Designing a minibinder against an Actinomycetes DUF1579 protein

A histidine sits in a loop at the edge of the site, next to a patch of tryptophans and phenylalanines, with several arginines and aspartates nearby. The target is a DUF1579 domain-containing protein from Actinomycetes, and the binder is a helical protein of 63 residues. All structures and effects here come from computed predictions, so real binding may differ.

Target sequence: MNDFDFLVGTWDVINRWRRDFIDESAEWMEEFPSVLTSTSHLENRANFSECIYPTRGFSAITLRFYDPKTELWSDYWASQRHPGVIAAPVVGRIEDGRGEFHGADVQDGVPVKVRFIWSDITANSAEWEQAMSVDAGKTWITNWTSSLRRHS

Starting binder: LREAVKRDPDIAEVLDARSAAARRRVRKRLGQDRMTEIYRVLQANGYGTRAMMIQDEILADDV

Predicted complex (target, then binder):
């Protein structure tokens, strides 16, 4: 239930995107910054964050909800550019400074699996990545990485 | 996949774009408001939209 307590506060983030999310040969783009702020809600059963991407000209929000029956968190994402559209969740948990979250999506008309990994979590730093699989989880293409440093 | 969703020619075009160049052309032709409507329809029919929305940010015209 305390899986996202570490995230509360403000973070400076360095991001990288692979230019095509499901092409393993696609190049990585130049790194770009974001600022993440996060707050806890519903007596630690919800976590909210906003990411501002100044060099990309947009912001996005993430809502995270804890289900006490499954002891899992669901992570929902929405972008400023598409009001009223909330992405399908990824589901998982964080334990001992590491967590994997899984969900389903579609890219280019093809079903894909989505995986987030939180890792190397400390009081002042964390690592995050997104990967996709086009072969039902047999192989994974990492396509977004973020290195978080707590804002001083 | 819902066949009725695929009958909309704009939705079919979005789902059938298989390269960065094709996705850029479709996004530019339809515009952001129409893309948002399409994503809302896809979401309501059980499609995930995260990958497509993030790819839109990667492919957005930079100024």
């Amino acid at each position: 239930m305390n899986d996202f307590d570490f995230l509360v506060g403000t973070w400076d983030v360095i991001n990288r995107w692979r230019r095509d999310f499901i092409d393993e040969s696609a190049e990585w783009m130049e790194e770009f910054p974001s600022v993440l702020t996060s707050t806890s809600h519903l007596e630690n059963r919800a976590n909210f964050s906003e990411c501002i991407y100044p060099t990309r000209g947009f912001s996005a929000i993430t809502l995270r909800f804890y289900d006490p029956k499954t002891e899992l968190w669901s992570d929902y994402w929405a972008s400023q550019r598409h009001p009223g559209v909330i992405a399908a969740p990824v589901v998982g948990r964080i334990e001992d400074g590491r967590g994997e979250f899984h969900g389903a999506d579609v890219q280019d008309g093809v079903p894909v699996k989505v995986r987030f990994i939180w890792s190397d979590i400390t009081a002042n730093s964390a690592e995050w990545e997104q990967a996709m699989s086009v072969d039902a989880g047999k192989t994974w293409i990492t396509n977004w990485t973020s290195s978080l440093r707590r804002h001083s | 996949l819902r066949e009725a969703v695929k009958r909309d020619p704009d939705i079919a075009e979005v789902l059938d774009a298989r390269s960065a160049a094709a996705r850029r052309r479709v996004r530019k032709r339809l515009g952001q408001d129409r893309m948002t409507e399409i994503y809302r329809v896809l979401q309501a029919n059980g499609y995930g939209t995260r990958a497509m929305m993030i790819q839109d940010e990667i492919l957005a015209d930079d100024v």

The binder's fifth helix lies across the aromatic patch, its fourth runs along the loop carrying target His82, and its second and third approach target Asp108 and Gly109. Every substitution is in the binder, and each design is compared with the template, meaning the best design so far.

Consider Arg25Lys + Arg40Gln. Relative to the starting binder, predicted affinity is raised, and this becomes the template. Position 25, in helix 3, has no stable target contact either way. In helix 4, Gln40 gives up the arginine's hydrogen bond to the target's Pro83 backbone, while binder Leu15 gains packing on target Gly109. These contacts don't clearly explain the gain, and neither substitution can be credited alone.

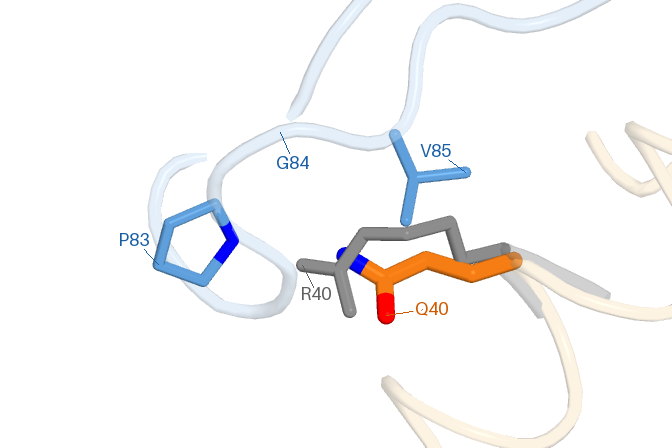
Arg40Gln near target Pro83, Gly84 and Val85, with the old side chain gray, the new one orange and the target's residues blue. Here and below, any dashes link polar atoms that lie close in one sampled model; the text counts only contacts that most of the models share.

Glu57Asp + Ile58Leu, both in helix 5, is expected to lower affinity. The shorter Asp57 keeps the salt bridge to target Arg81 but stops packing on it and on Trp17. Leu58 trades target Met29 for Phe32 and Trp144, and binder Ile54 also loses target Trp17. The pair may fit the aromatic patch less snugly.

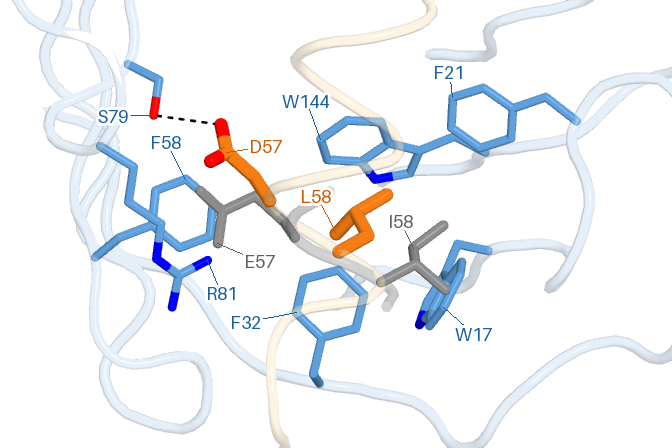
Glu57Asp + Ile58Leu with target Trp17, Phe21, Phe58, Arg81 and Trp144.

Leu15Asn, in helix 2, is likely neutral for binding, and the template stays. Leucine's packing and backbone hydrogen bond with target Gly109 disappear, as do binder Arg23's salt bridges. Binder Arg2 picks up a salt bridge to target Asp108, which may compensate.

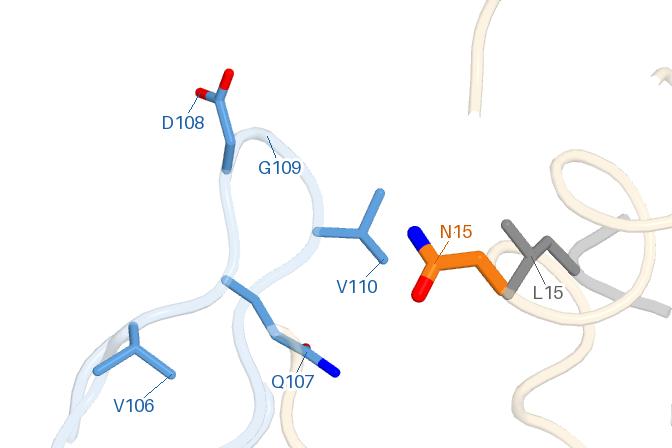
Leu15Asn beside target Asp108, Gly109 and Val110.

According to the structural model, Leu15Ile + Asp61Thr leaves binding about the same, so neither is kept. Ile15 loses target Gly109 and only grazes Asp108. At the end of helix 5, Thr61 replaces a salt bridge to target Arg56 with a hydrogen bond. New hydrogen bonds from helix 4 to the backbone of target Pro83 and Gly84 may offset the losses.

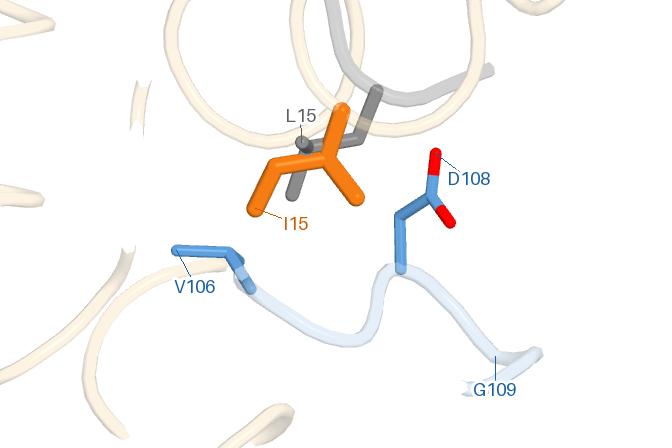
Leu15Ile near target Val106, Asp108 and Gly109.

Consider Asp56Glu, in helix 5. Predicted affinity rises, and the substitution is carried forward. Both acids hydrogen bond to target His82, but glutamate, one carbon longer, also packs against it. That closer fit plausibly outweighs a few contacts lost elsewhere along the helix.

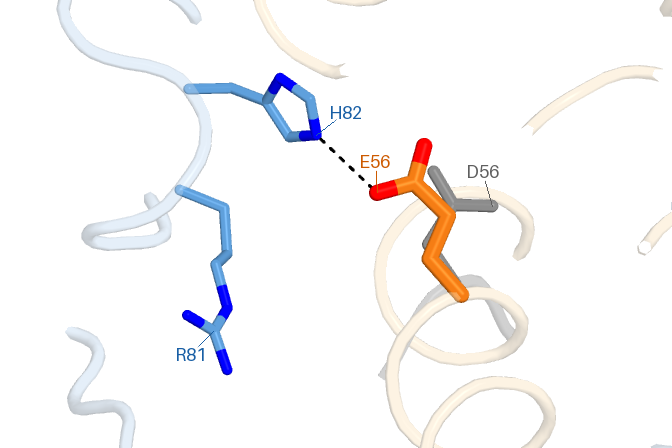
Asp56Glu with target Arg81 and His82.

Arg23His + Met35Ala + Ile54Tyr + Glu57Gln is expected to lower affinity sharply, and the binder can no longer be placed reliably. In the template, Arg23 pairs with target Asp20 and Asp108, Met35 in helix 4 brushes His82, Ile54 nestles among Trp17, Phe21, Trp77 and Trp144, and Glu57 pairs with Arg81. Removing two charges could hurt, as could crowding the aromatics with tyrosine, but the effects can't be separated.

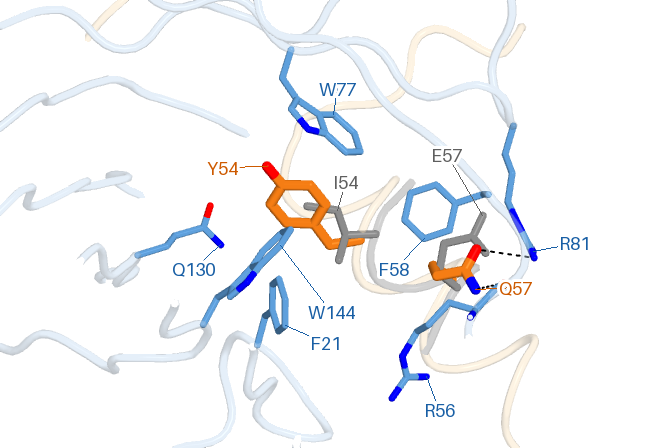
Ile54Tyr + Glu57Gln with target Phe21, Phe58, Trp77, Arg81 and Trp144.

Glu57Arg is likely very detrimental to binding. No dependable complex emerges. The glutamate lies against target Trp17 and Phe58 and forms a salt bridge with Arg81, so reversing its charge presumably turns attraction into repulsion.

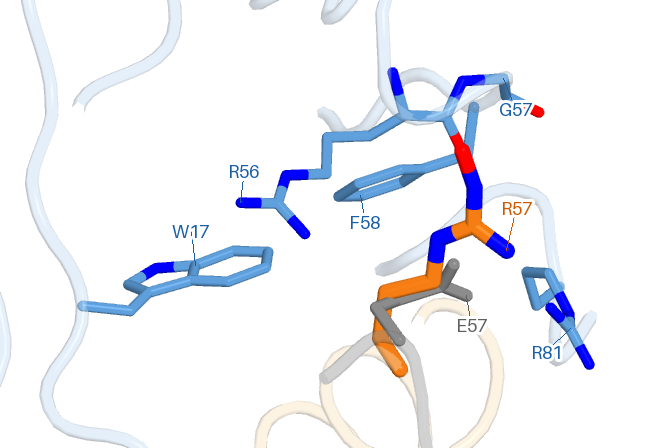
Glu57Arg among target Trp17, Arg56, Phe58 and Arg81.

According to the model, Arg50Glu greatly decreases binding, again leaving the binder's position uncertain. Arg50, at the start of helix 5, rests on target Trp77 and Phe116 and hydrogen bonds to Gln130. Aromatic faces generally suit a cation better than a carboxylate, and nearby target Asp105 may repel the acid too.

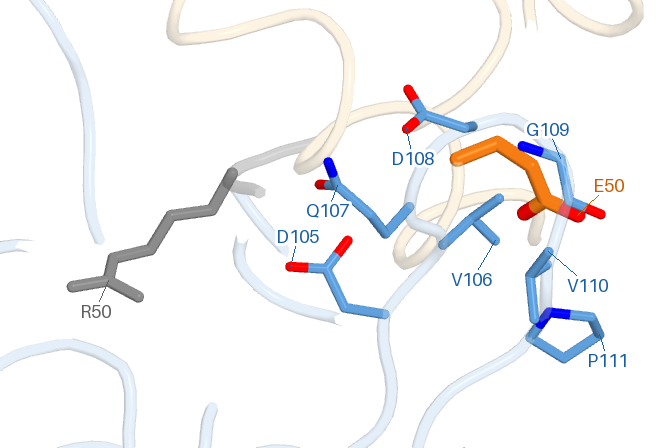
Arg50Glu, with the variant laid onto the template's pose, near target Asp105, Gln107 and Asp108.

Consider Arg50Phe at the same position. Predicted affinity is lowered, though less severely. The ring packs on target Trp77 and Trp144 but loses Phe116 and cannot hydrogen bond to Gln130. Bulk alone seems to do only part of the job of arginine, which offers both a flat surface and a charged hydrogen bond donor.

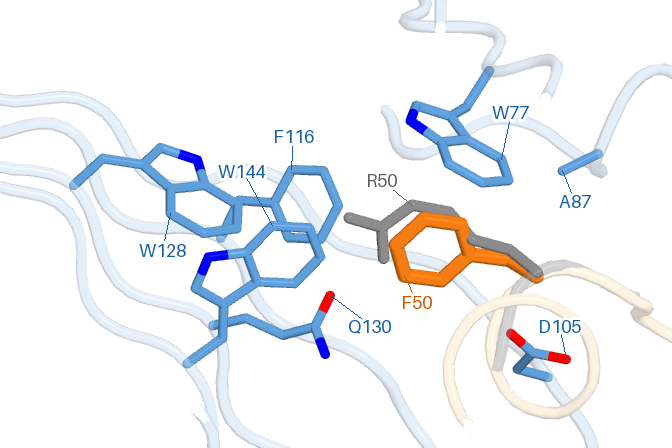
Arg50Phe with target Trp77, Phe116, Gln130 and Trp144.

Thr36Asp, in helix 4, is expected to lower affinity steeply. The threonine both hydrogen bonds to target His82 and packs on it, whereas the variant has no trustworthy placement. Aspartate lacks the hydroxyl and methyl groups, and may put a second charge too close to binder Glu56, which holds the same histidine.

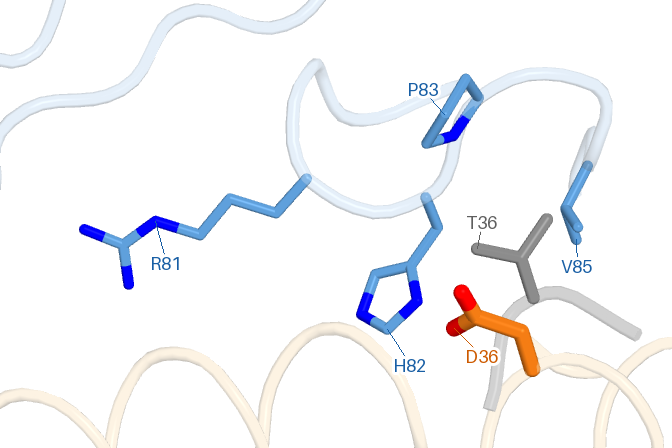
Thr36Asp beside target Arg81, His82, Pro83 and Val85.

Met52Ile, in helix 5, is likely strongly detrimental to binding. Methionine only skims target Val106, Gln107 and Asp108, and isoleucine skims just Val106, which hardly explains so large a drop. However, binder Leu15 loses its packing on target Gly109, and Arg23 loses its salt bridge to target Asp20. The branched side chain may disturb how the binder's helices sit together.

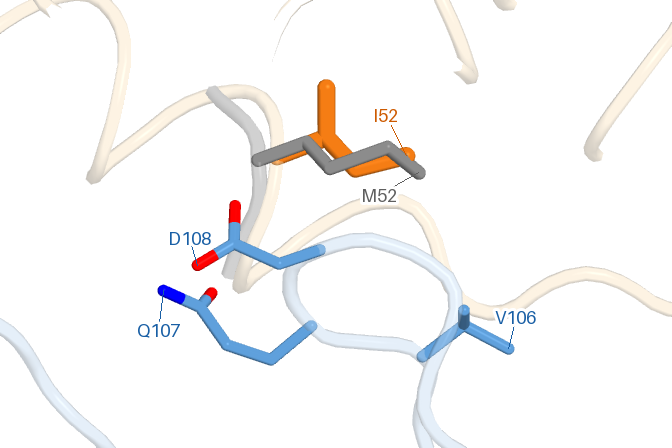
Met52Ile near target Val106, Gln107 and Asp108.

According to the model, Leu15Asn, now made on the template containing Glu56, greatly decreases binding. Leucine packs on target Gly109 here, and with asparagine no convincing complex forms. The same substitution was neutral earlier, and the contacts don't explain the difference. Tolerance at this position may depend on the rest of the binder.

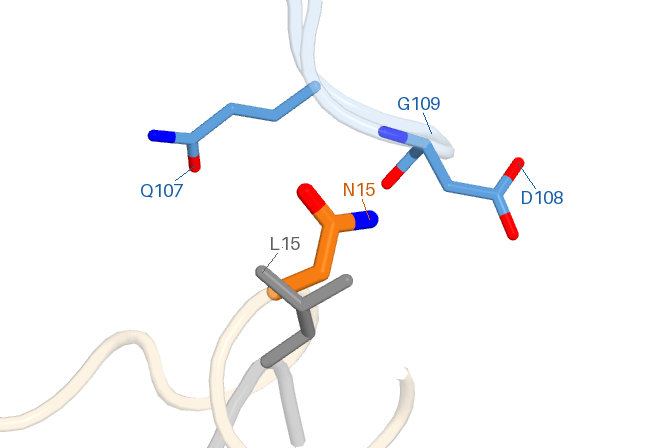
Leu15Asn next to target Gln107, Asp108 and Gly109.

Consider Arg18Lys + Gln40Arg + Ala51Ser + Leu59Asp. Predicted affinity is raised, and all four enter the template. Lys18, in a loop, holds target Asp108 as the arginine did, and the restored Arg40 regains the Pro83 backbone. In helix 5, Ser51 keeps the backbone hydrogen bond to target Asp105, adds packing there, and hydrogen bonds to Gln107, which alanine only packed on. Position 59 stays clear of the target. The added polar contacts may help, but no single substitution is isolated.

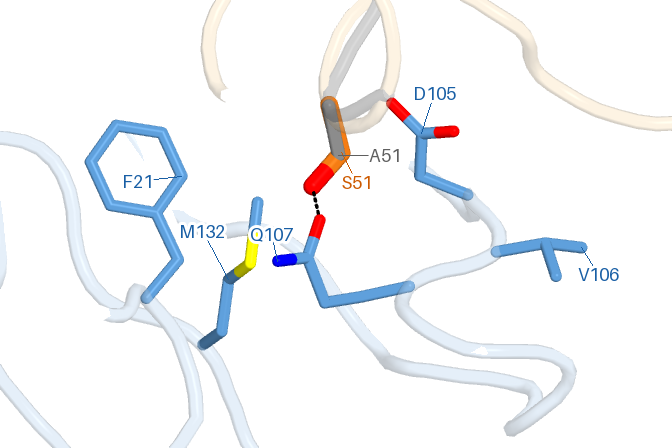
Ala51Ser with target Asp105, Val106 and Gln107.

Gln55Met, in helix 5, is expected to raise affinity, and it is kept. Glutamine hydrogen bonds to target Gln107 and to the backbone of Arg19 and Phe21. Methionine instead packs on Asp20, Phe21 and Gln107. Polar groups must shed water to make hydrogen bonds, so a flexible nonpolar chain beside the phenylalanine may be the better bargain.

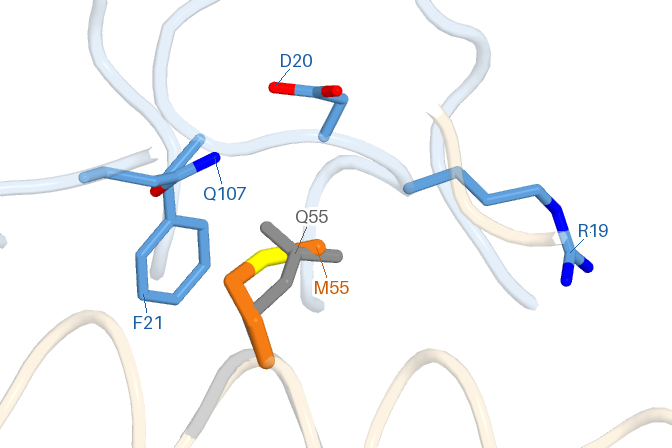
Gln55Met among target Arg19, Asp20, Phe21 and Gln107.

Arg40Asn + Arg50Phe + Glu57Met + Asp61Tyr is likely detrimental to binding. Asn40 loses the target's Pro83 backbone, and Phe50 again loses Gln130. Met57 preserves the packing on target Trp17, Phe58 and Arg81 without the salt bridge, while Tyr61 gives up salt bridges to Arg19 and Arg56. Arg50Phe was unfavorable alone on an earlier template, so this result says little about the other three.

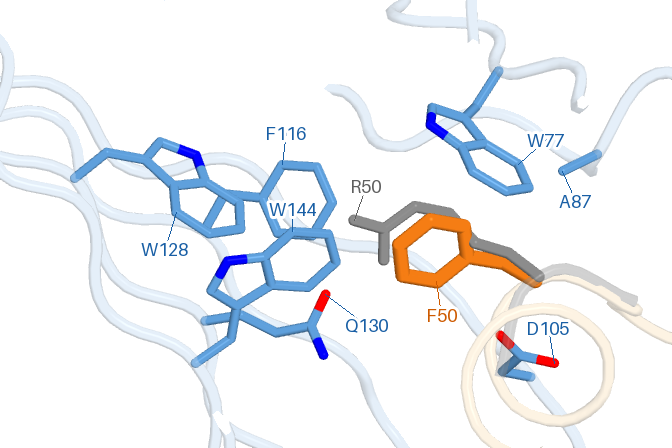
Arg50Phe with target Trp77, Asp105, Gln130 and Trp144.

According to the model, Leu1Asn + Arg23Leu + Tyr39Ala + Met53Leu decreases binding drastically, with no reliable arrangement of the two chains. The terminal Leu1 has only a glancing contact with target Gly109, but Arg23 pairs with Asp20 and Asp108. Tyr39 in helix 4 and Met53 in helix 5 both cover target His82 and Val85, and Met53 also reaches Trp77. Lost charge pairing and thinner packing could both contribute.

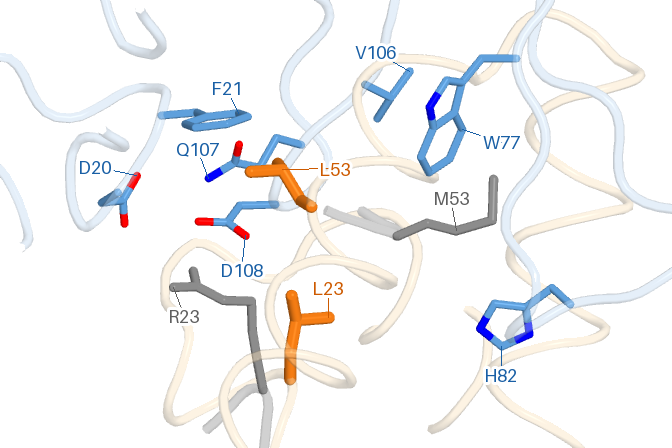
Arg23Leu + Met53Leu, with the variant laid onto the template's pose, near target Asp20, Trp77, His82 and Asp108.

Consider Ile58Arg. Predicted affinity is lowered. Isoleucine packs on target Trp17, Arg19, Phe21 and Met29. Arginine keeps Trp17 and Met29 and hydrogen bonds to the backbone of target Arg18 and Arg19, but loses Phe21, while binder Leu15 lets go of target Gly109. A compact hydrophobic side chain seems to suit this spot better than a long cation.

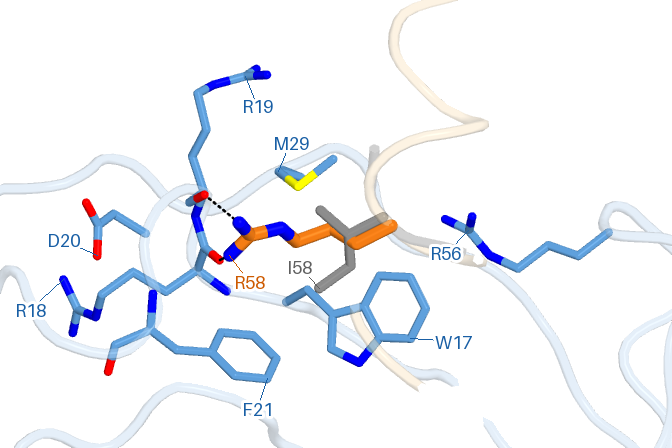
Ile58Arg with target Trp17, Arg18, Arg19, Phe21 and Met29.

Thr49Val, in the loop before helix 5, is expected to leave affinity intact and is not adopted. The hydrogen bond to target Asp105 comes from the binder's backbone, so it survives the loss of the hydroxyl. Valine adds packing on target Ala87 without evident benefit.

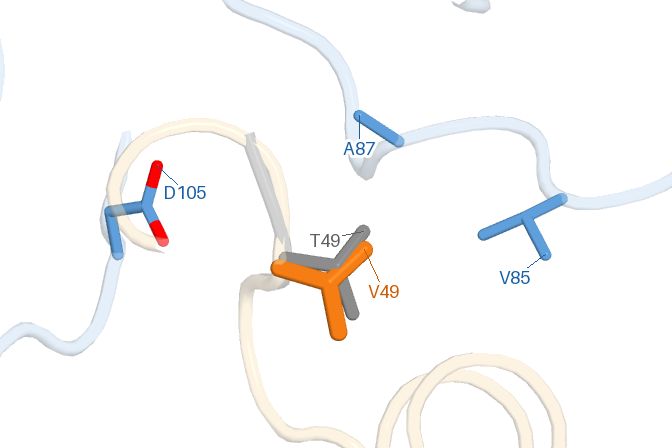
Thr49Val near target Val85, Ala87 and Asp105.

Glu56Gln is likely very detrimental to binding. Glutamine still hydrogen bonds to target His82 but no longer packs on it, and binder Leu15 and Lys18 lose their hydrogen bonds to the target's Gly109 and Asp108 backbone. Since the two side chains are nearly the same size, the negative charge probably matters here, close to target His82 and Arg81.

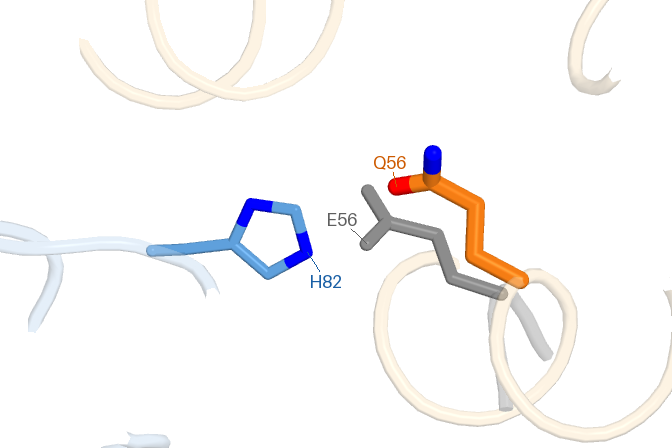
Glu56Gln beside target His82.

The best design overall is therefore the template completed by Gln55Met. It differs from the start by Arg18Lys + Arg25Lys + Ala51Ser + Gln55Met + Asp56Glu + Leu59Asp, with position 40 back to arginine. Its interface is modelled with confidence, and its predicted binding is far better than the starting binder's.

Final binder: LREAVKRDPDIAEVLDAKSAAARRKVRKRLGQDRMTEIYRVLQANGYGTRSMMIMEEIDADDV

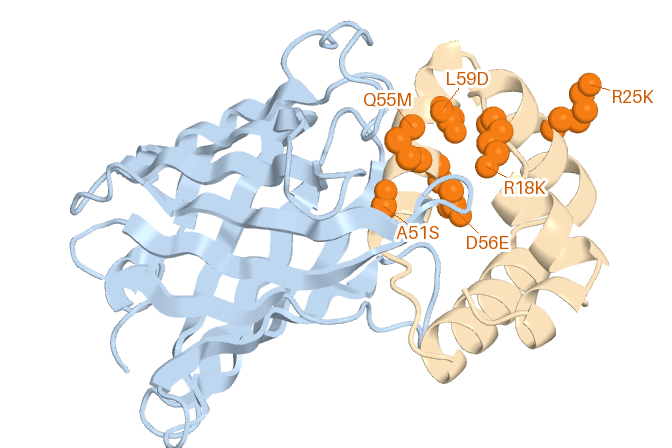
The final complex, with the target pale blue, the binder pale orange and the side chains that differ from the start as orange spheres.

For this target, the predictions favor a helix that lays hydrophobic side chains on the aromatic patch and places matching charges around it. Binder Met53, Ile54 and Ile58 supply the packing, although the first two were only changed alongside other residues. Methionine is preferred to glutamine at 55, beside target Phe21. Position 50 does best with arginine against target Trp77 and Gln130, and position 57 with glutamate against target Arg81. Target His82 is best served by a long acid at 56 and threonine at 36, with binder Tyr39 packed alongside. At the edges, the favored design keeps Leu15 on target Gly109, Arg23 between target Asp20 and Asp108, and a small Ser51 by target Asp105 and Gln107, while position 49 accepts threonine or valine.

The predictions argue against glutamate or phenylalanine at 50, arginine at 57 or 58, aspartate at 36, glutamine at 56 and isoleucine at 52. Asparagine at 15 is risky, since one template tolerates it and another does not.